The target is the pyocin activator protein PrtN from an unclassified Bradyrhizobium.

Target sequence: MLTGDCMTMLDLRQHYSSGGKPASRSFIYALEAQGELPPSVLLGGKRVWSRHAVLERDAARFRKAEERAVSSGKAA

Starting nanobody, numbered sequentially along its chain: EVQLVESGGGLVQAGGSLRLFCAASGFTVRNKWMAWLRQAPGKRREWVALILTDDFTDYADSVKDRFTISRDNAKNTVSLQMNSLKPEDTAIYFCARLGIRGIDLWGQGTQVTVSS

Backbone model:
């Protein structure tokens, strides 16, 4: 597995930064509990996530949120 | 001030092509999550294309293989190349910036009309 193709917990926290501050571990665990992260794998005892799979989940989450917003809040 | 301004809309014949541009000011588009959406009269707004970090892109099934989203960091723009246009592509097209919780900045939109 190529290093550039994987993300660690620190990488995820930086990826979801808000206001210049990395996301907390609790935020990442909440995403995982909600099924908003791909499955992790152990690489030499270290938990990592596929960068591409993370981006696919980000896109899917946006698509679902946009679809729900349109369906529930439609106005003239 | 932070804003997005769309341009490049107009009238085009079915089967033709058109390129839309979205100019950002007050922030840089580099590694920002950006999208194009559209809304036809009397219809729901729908997402069209998105571009995330590392220029990861995704498209609505209805436009896949016909539309291409891209980013120009030097010009601070996002563009949408639209090929093989159909009358059902007629809509107001909006550029948007995405935050973690959804869209946090909208452009005013540009009209695209595809005649048969």
């Amino acid at each position: 597995m190529l290093t550039g193709d994987c993300m660690t917990m620190l990488d995820l926290r930086q990826h979801y930064s808000s206001g210049g501050k990395p996301a907390s571990r609790s935020f990442i665990y909440a995403l995982e509990a909600q099924g908003e992260l791909p499955p992790s794998v152990l690489l030499g005892g270290k938990r990592v996530w596929s960068r591409h799979a993370v981006l696919e989940r980000d896109a899917a989450r946006f698509r679902k949120a946009e679809e729900r917003a349109v369906s529930s809040g439609k106005a003239a | 001030e932070v804003q997005l301004v769309e341009s490049g809309g107009g009238l085009v014949q079915a089967g033709g092509s058109l390129r839309l541009f979205c100019a950002a000011s007050g922030f840089t588009v580099r590694n920002k999550w950006m999208a194009w959406l559209r809304q036809a009269p009397g219809k729901r707004r729908e997402w069209v294309a998105l571009i995330l970090t590392d220029d990861f892109t995704d498209y609505a099934d209805s436009v896949k293989d016909r539309f291409t989203i891209s980013r120009d960091n030097a010009k601070n723009t996002v563009s949408l190349q639209m090929n093989s246009l159909k009358p059902e592509d007629t809509a107001i097209y909006f550029c948007a910036r995405l935050g973690i919780r959804g869209i946090d900045l909208w452009g005013q939109g540009t009209q695209v009309t595809v005649s048969s």

All structures, and every judgement of whether a change strengthens, weakens or preserves binding, come from computation rather than measurement.

Introduced into the binder, threonine 53 to methionine gives a lower predicted affinity. The change replaces a small polar side chain in CDR2 with a longer, nonpolar one. Neither version can be placed reliably on the target, so contacts cannot explain the decline, and the starting sequence remains the working design.

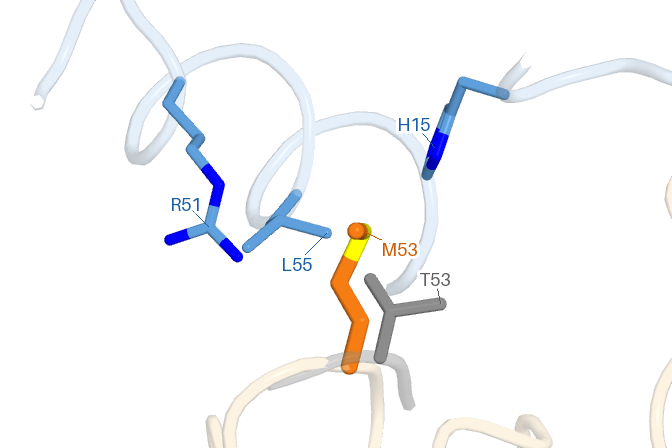
Threonine 53 to methionine, with the old side chain in gray, the new one in orange and target His15, Arg51 and Leu55 in blue. Dashes in these pictures mark polar contacts in a single prediction; the text counts only contacts that most of the models share.

The expected effect on affinity of leucine 52 to methionine with aspartate 54 to glutamate is detrimental. Both CDR2 side chains become longer and more flexible, and position 54 keeps its negative charge. The binding geometry is uncertain before and after, leaving the result unexplained, and the pair is dropped.

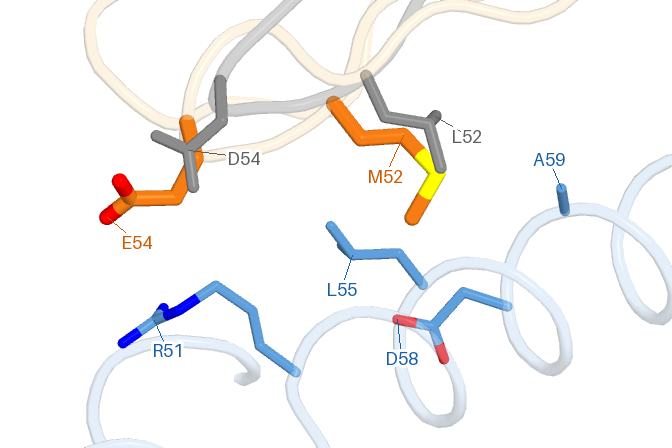
Leucine 52 to methionine and aspartate 54 to glutamate, with target Arg51, Leu55, Asp58 and Ala59.

Consider aspartate 54 to tyrosine with leucine 98 to phenylalanine, which together greatly improve predicted binding. The binder now adopts a well-defined position, with Tyr54 in CDR2 against target Arg51 and Phe98 in CDR3 against target Phe62. Aromatic rings offer broad surfaces to both an arginine and another ring, which plausibly helps seat the loops. The step does not separate their contributions, and both enter the working design.

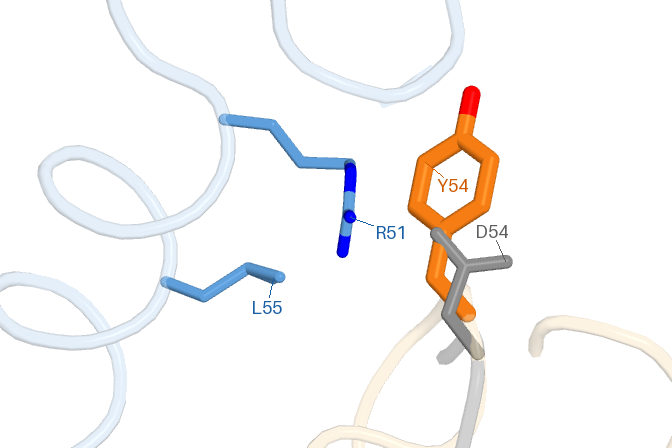
Aspartate 54 to tyrosine, with target Arg51 and Leu55.

Computed for tryptophan 33 to asparagine with threonine 53 to tryptophan: much weaker binding to the target. In the working design, Trp33 in CDR1 lies against target His15, Tyr16 and Asp58, while binder Thr53 touches and hydrogen-bonds to the same histidine. The variant has no dependable placement and is discarded. Removing a large ring at one position, crowding one in at the other, or both could be responsible.

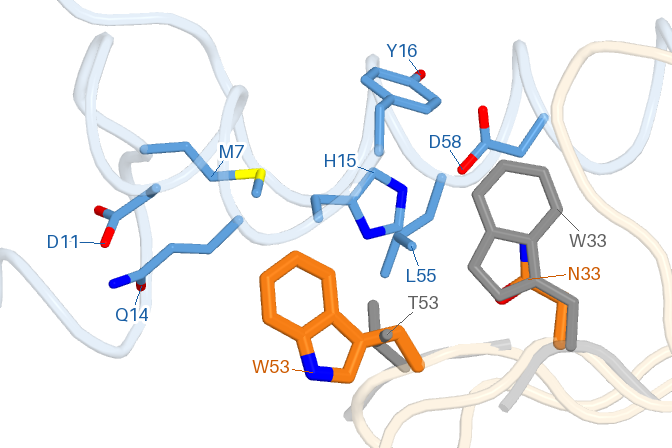
Tryptophan 33 to asparagine and threonine 53 to tryptophan, with target residues including His15, Tyr16 and Asp58.

Relative to the working design, threonine 53 to proline with phenylalanine 56 to tryptophan makes the nanobody a better predicted binder. Pro53 stays against target His15 but gives up the hydrogen bond. Trp56, also in CDR2, retains the contacts with target His52, Leu55 and Glu56, reaches Ala59 and adds a hydrogen bond to His52. The larger ring, with its NH donor, may outweigh both the lost bond and a lost contact between binder Arg45 and target Val70, although proline could also help by stiffening the loop. Both changes are kept.

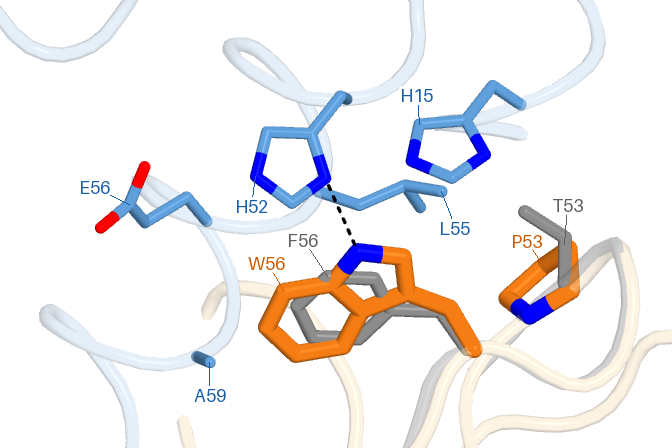
Phenylalanine 56 to tryptophan and threonine 53 to proline, with target His15, His52, Leu55, Glu56 and Ala59.

Introduced together, tyrosine 54 to phenylalanine and arginine 101 to glycine severely compromise predicted affinity. The ring that meets target Arg51 loses its hydroxyl, and CDR3 loses a side chain that has no persistent target partner. The complex is no longer well defined. Glycine may loosen the loop, but its effect cannot be separated from that of the hydroxyl, and neither change is retained.

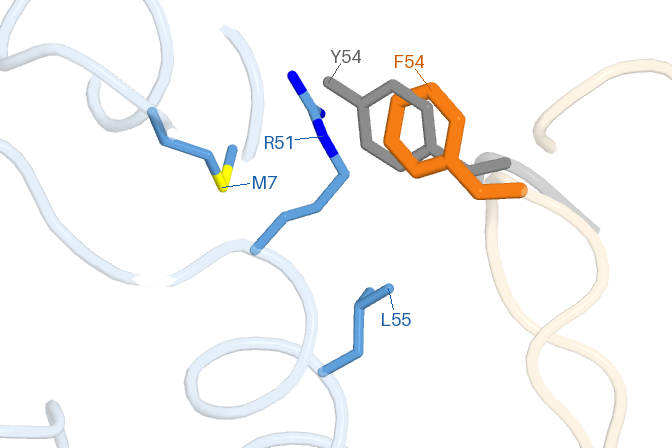
Tyrosine 54 to phenylalanine, with target Met7, Arg51 and Leu55.

The modelled effect of alanine 35 to phenylalanine with leucine 50 to methionine is strongly detrimental to affinity. Ala35 in CDR1 and Leu50 in CDR2 both touch target Phe62, and Leu50 also meets target Ala59. The variant finds no convincing fit and is set aside. A ring in place of a methyl group may overfill the space around Phe62, though the methionine could share the blame.

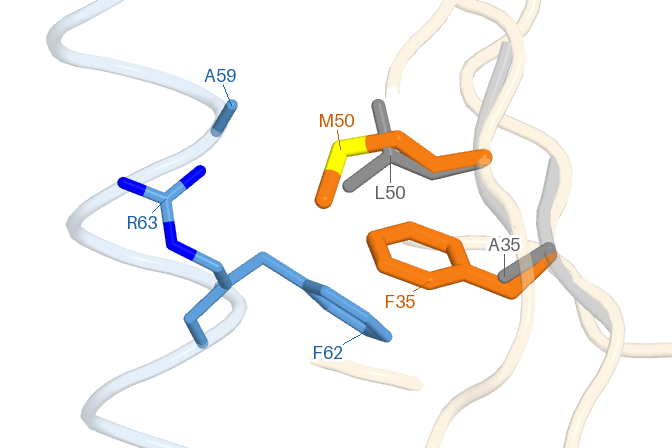
Leucine 50 to methionine and alanine 35 to phenylalanine, superimposed on the earlier design's pose, with target Ala59, Phe62 and Arg63.

Consider tyrosine 54 to valine with isoleucine 103 to proline, a pair expected to worsen binding greatly. Valine lacks the ring that rests on target Arg51, while proline replaces a CDR3 side chain that touches target Phe62 and also constrains the backbone. Either could account for the binder losing its defined position, and the working design stands.

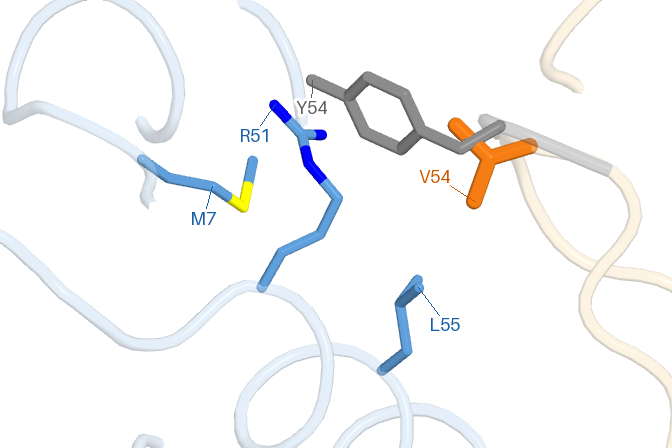
Tyrosine 54 to valine, with target Met7, Arg51 and Leu55.

Computed for tryptophan 33 to aspartate: far weaker binding, with no reliable bound arrangement. This step isolates position 33. A short carboxylate cannot cover target His15, Tyr16 and Asp58 as the indole does, and it may be repelled by that aspartate. Loss of the broad ring would also fit the earlier asparagine variant, and Trp33 stays.

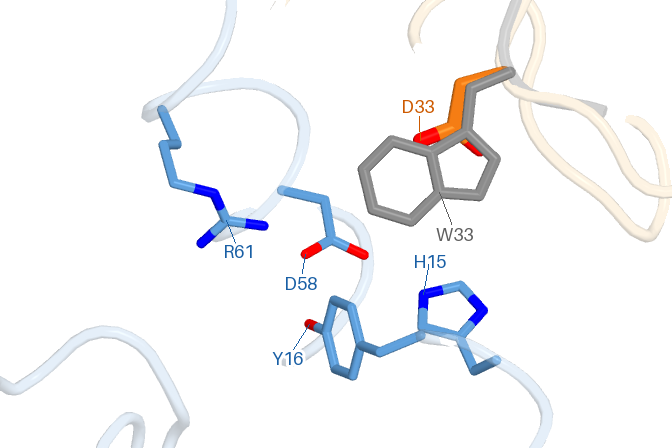
Tryptophan 33 to aspartate, overlaid on the earlier design's pose, with target His15, Tyr16, Asp58 and Arg61.

Relative to the working design, tryptophan 56 to isoleucine with phenylalanine 98 to methionine yields a much poorer predicted binder. The step removes the indole that spans target His52, Leu55, Glu56 and Ala59, along with the ring that meets target Phe62. The variant cannot be positioned with confidence and is rejected. Both replacements are nonpolar, which suggests that hydrophobicity alone is insufficient in at least one of these places.

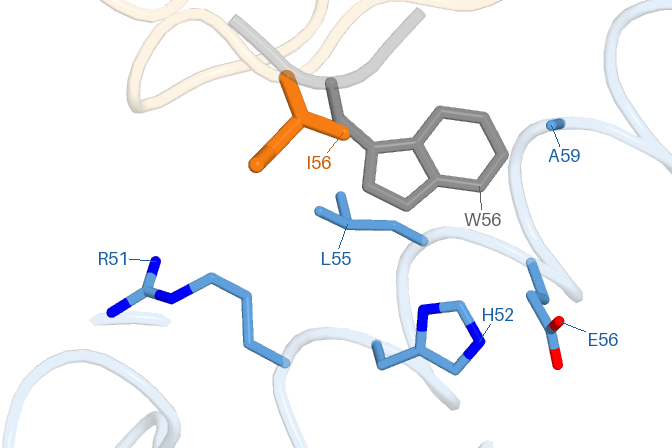
Tryptophan 56 to isoleucine, with target Arg51, His52, Leu55, Glu56 and Ala59.

Introduced alone, arginine 101 to serine gives a sharply reduced predicted affinity. Binder Arg101 has no lasting contact with the target, yet the binding mode becomes uncertain without it, so direct contacts do not explain the loss. A role in CDR3 shape or overall charge is possible and would also fit the earlier glycine variant. The arginine is retained.

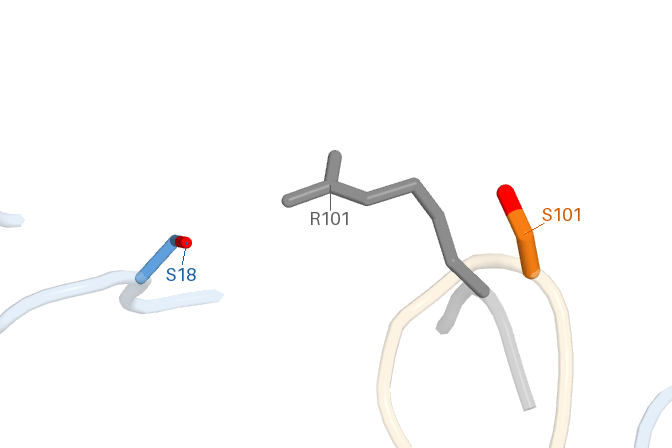
Arginine 101 to serine, with target Ser18.

The expected effect on affinity of leucine 50 to histidine with phenylalanine 98 to isoleucine is highly detrimental. Both original side chains adjoin target Phe62, with Leu50 also against target Ala59. Histidine brings polarity to this nonpolar patch, and isoleucine removes a contact between rings. Either might explain why the variant has no settled orientation, and it is not carried forward.

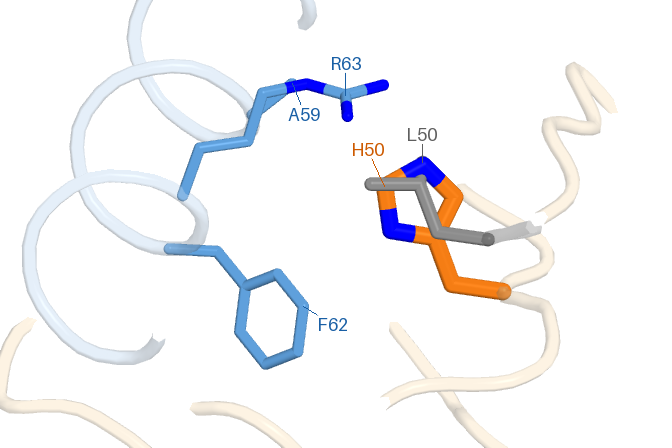
Leucine 50 to histidine, with target Ala59, Phe62 and Arg63.

Consider leucine 50 to histidine with tyrosine 54 to phenylalanine, which greatly worsens modelled binding. Binder Phe98 is intact this time, yet the complex is again poorly defined. Histidine may be a poor match for target Ala59 and Phe62, or the hydroxyl may matter on the ring beside target Arg51. Neither change is tested alone, so the cause stays open, and both are dropped.

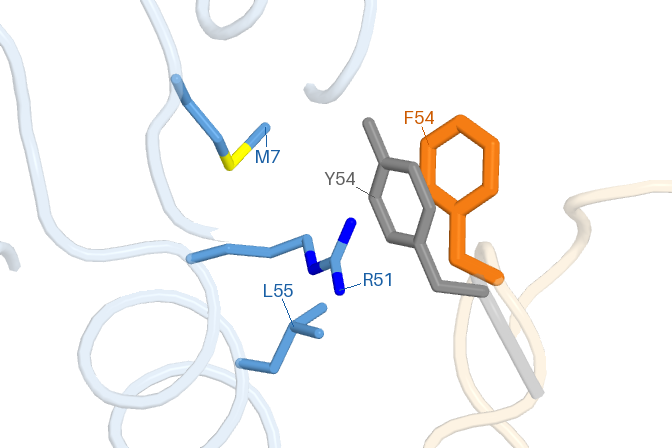
Tyrosine 54 to phenylalanine, superimposed on the earlier design's pose, with target Met7, Arg51 and Leu55.

Computed for glycine 99 to aspartate: tighter binding to the target. Neither residue at this CDR3 position touches the target consistently, so the contacts offer no explanation. Replacing glycine may restrict the backbone between binder Phe98 and Ile100, both of which do engage the target, but this is an inference. Asp99 joins the working design.

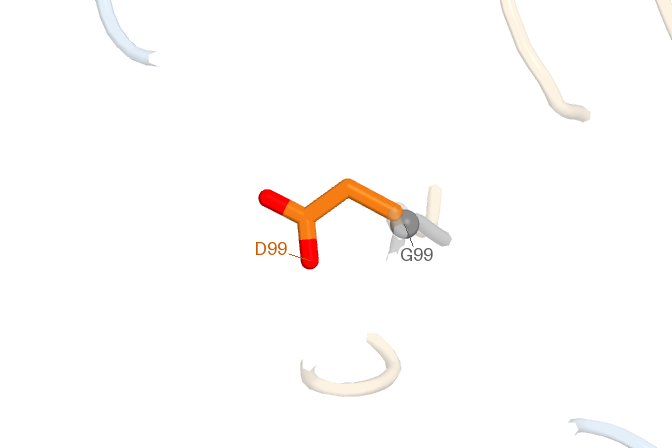
Glycine 99 to aspartate, with no target residue near enough to be drawn.

Relative to the working design, isoleucine 100 to valine makes a roughly equivalent predicted binder. Although one carbon smaller, valine touches the same target residues from CDR3: Tyr16, Phe27, Leu31 and Arg61. Elsewhere, binder Leu52 gains a contact with target Ala59. The largely hydrophobic patch appears to accept either branched side chain, and with no clear gain, Ile100 remains.

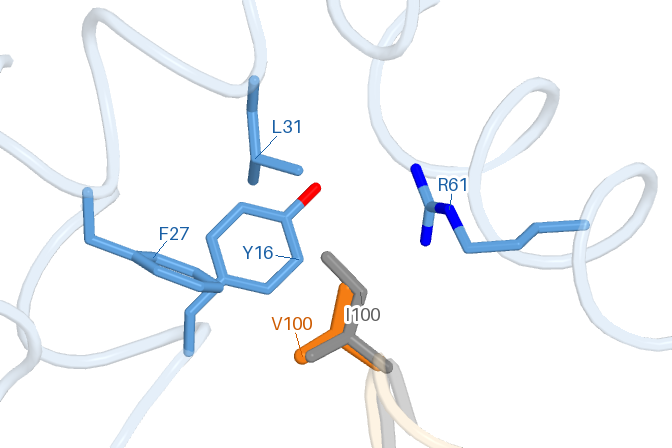
Isoleucine 100 to valine, with target Tyr16, Phe27, Leu31 and Arg61.

Introduced into the binder, proline 53 to glycine and tyrosine 54 to aspartate give a much lower computed affinity. Gly53 does not maintain proline's contact with target His15, and Asp54 forms a salt bridge with target Arg51 in place of the tyrosine's packing. The new charge pair evidently does not compensate for what is lost, which may be contact surface, loop rigidity or both. The working design keeps Pro53 and Tyr54.

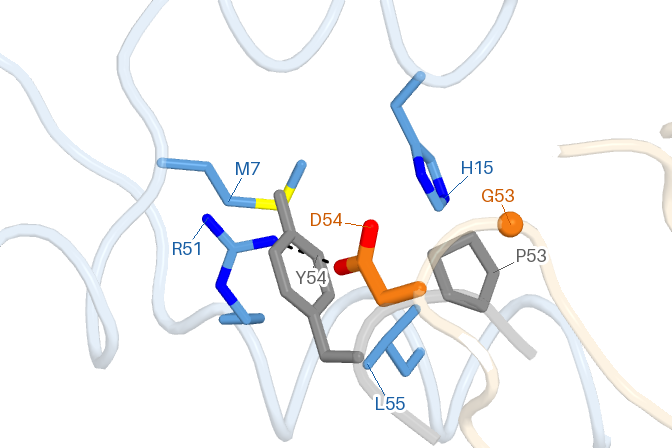
Tyrosine 54 to aspartate and proline 53 to glycine, with target Met7, His15, Arg51 and Leu55.

For alanine 35 to valine, essentially no effect on affinity is expected. Valine rests against target Phe62 just as alanine does. The position seems to have room for a modestly larger side chain, whereas the phenylalanine tried earlier may have exceeded that room. Ala35 stays in the working design.

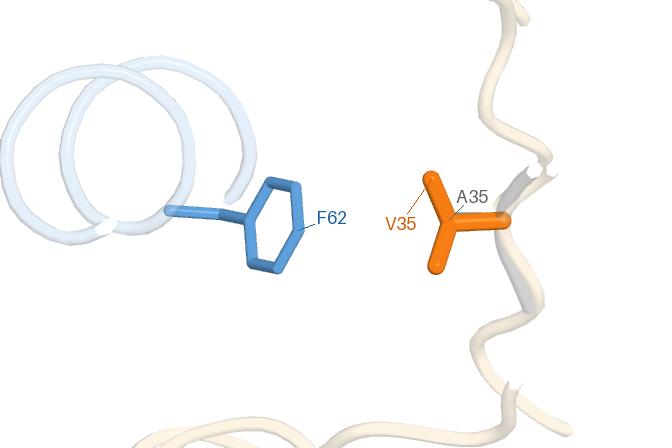
Alanine 35 to valine, with target Phe62.

Consider leucine 50 to asparagine, which is predicted to weaken binding greatly. Leucine sits against target Ala59 and Phe62, whereas the similarly sized but polar asparagine only grazes Phe62. The interface also shifts: binder Arg45 loses its salt bridge to target Glu66, and binder Trp56 loses its hydrogen bond to target His52 and its contact with Ala59. New contacts from binder Leu52, Tyr54 and Asp58 to target Asp58, Leu55 and Ala59, respectively, do not make up the difference. A well-fitting nonpolar side chain appears important here, consistent with the histidine and methionine variants, and Leu50 is kept.

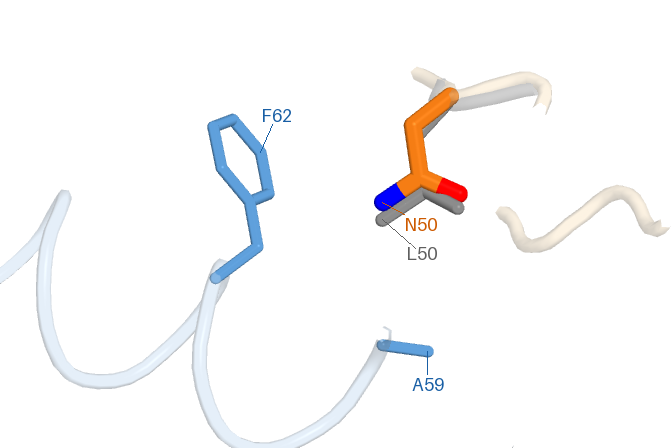
Leucine 50 to asparagine, with target Ala59 and Phe62.

Computed for leucine 52 to aspartate with aspartate 58 to asparagine: much weaker binding to the target. In the working design's CDR2, Leu52 touches target Leu55 and Asp58 forms a salt bridge with target Arg63. The step puts a charge at a nonpolar contact and removes one from an ion pair. Either could underlie the loss of a credible bound position, and neither is adopted.

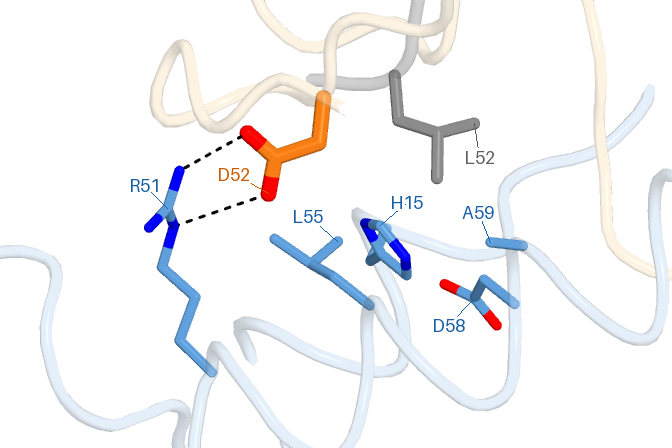
Leucine 52 to aspartate, with target His15, Arg51, Leu55, Asp58 and Ala59.

The best design overall carries threonine 53 to proline, aspartate 54 to tyrosine, phenylalanine 56 to tryptophan, leucine 98 to phenylalanine and glycine 99 to aspartate. It has a confidently modelled interface and is predicted to bind far better than the starting nanobody.

Final sequence: EVQLVESGGGLVQAGGSLRLFCAASGFTVRNKWMAWLRQAPGKRREWVALILPYDWTDYADSVKDRFTISRDNAKNTVSLQMNSLKPEDTAIYFCARFDIRGIDLWGQGTQVTVSS

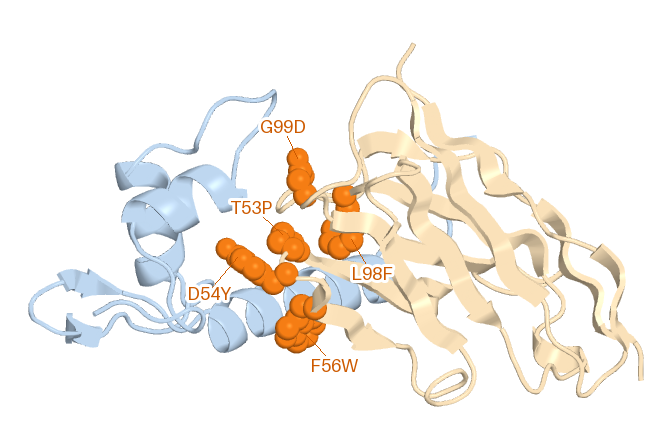
The whole final complex, with the target in pale blue, the binder in pale orange and the side chains that differ from the start as orange spheres.

The predictions favor a binder that surrounds target Phe62 with nonpolar side chains: a small one at position 35, leucine at 50 and phenylalanine at 98, alongside Trp47 and Ile103. They also favor aromatic rings on the neighboring helical surface, with Trp33 against target His15 and Tyr16, Tyr54 against target Arg51, and Trp56 along target His52 to Ala59. Proline at 53 suits target His15, and either isoleucine or valine at 100 serves the patch around target Phe27 and Leu31. Salt bridges from binder Asp58 and Arg45 to target Arg63 and Glu66 accompany this packing, though neither is tested in isolation. In CDR3, Asp99 and Arg101 are preferred despite lacking stable target contacts.

The predictions argue most directly against aspartate at 33, a polar residue such as asparagine at 50, and the loss of Arg101. With less certainty, because the changes come in pairs, they also disfavor a bulky ring at 35, a charge at 52, glycine at 53, proline at 103, and giving up the rings at 54, 56 or 98, even where a salt bridge forms instead.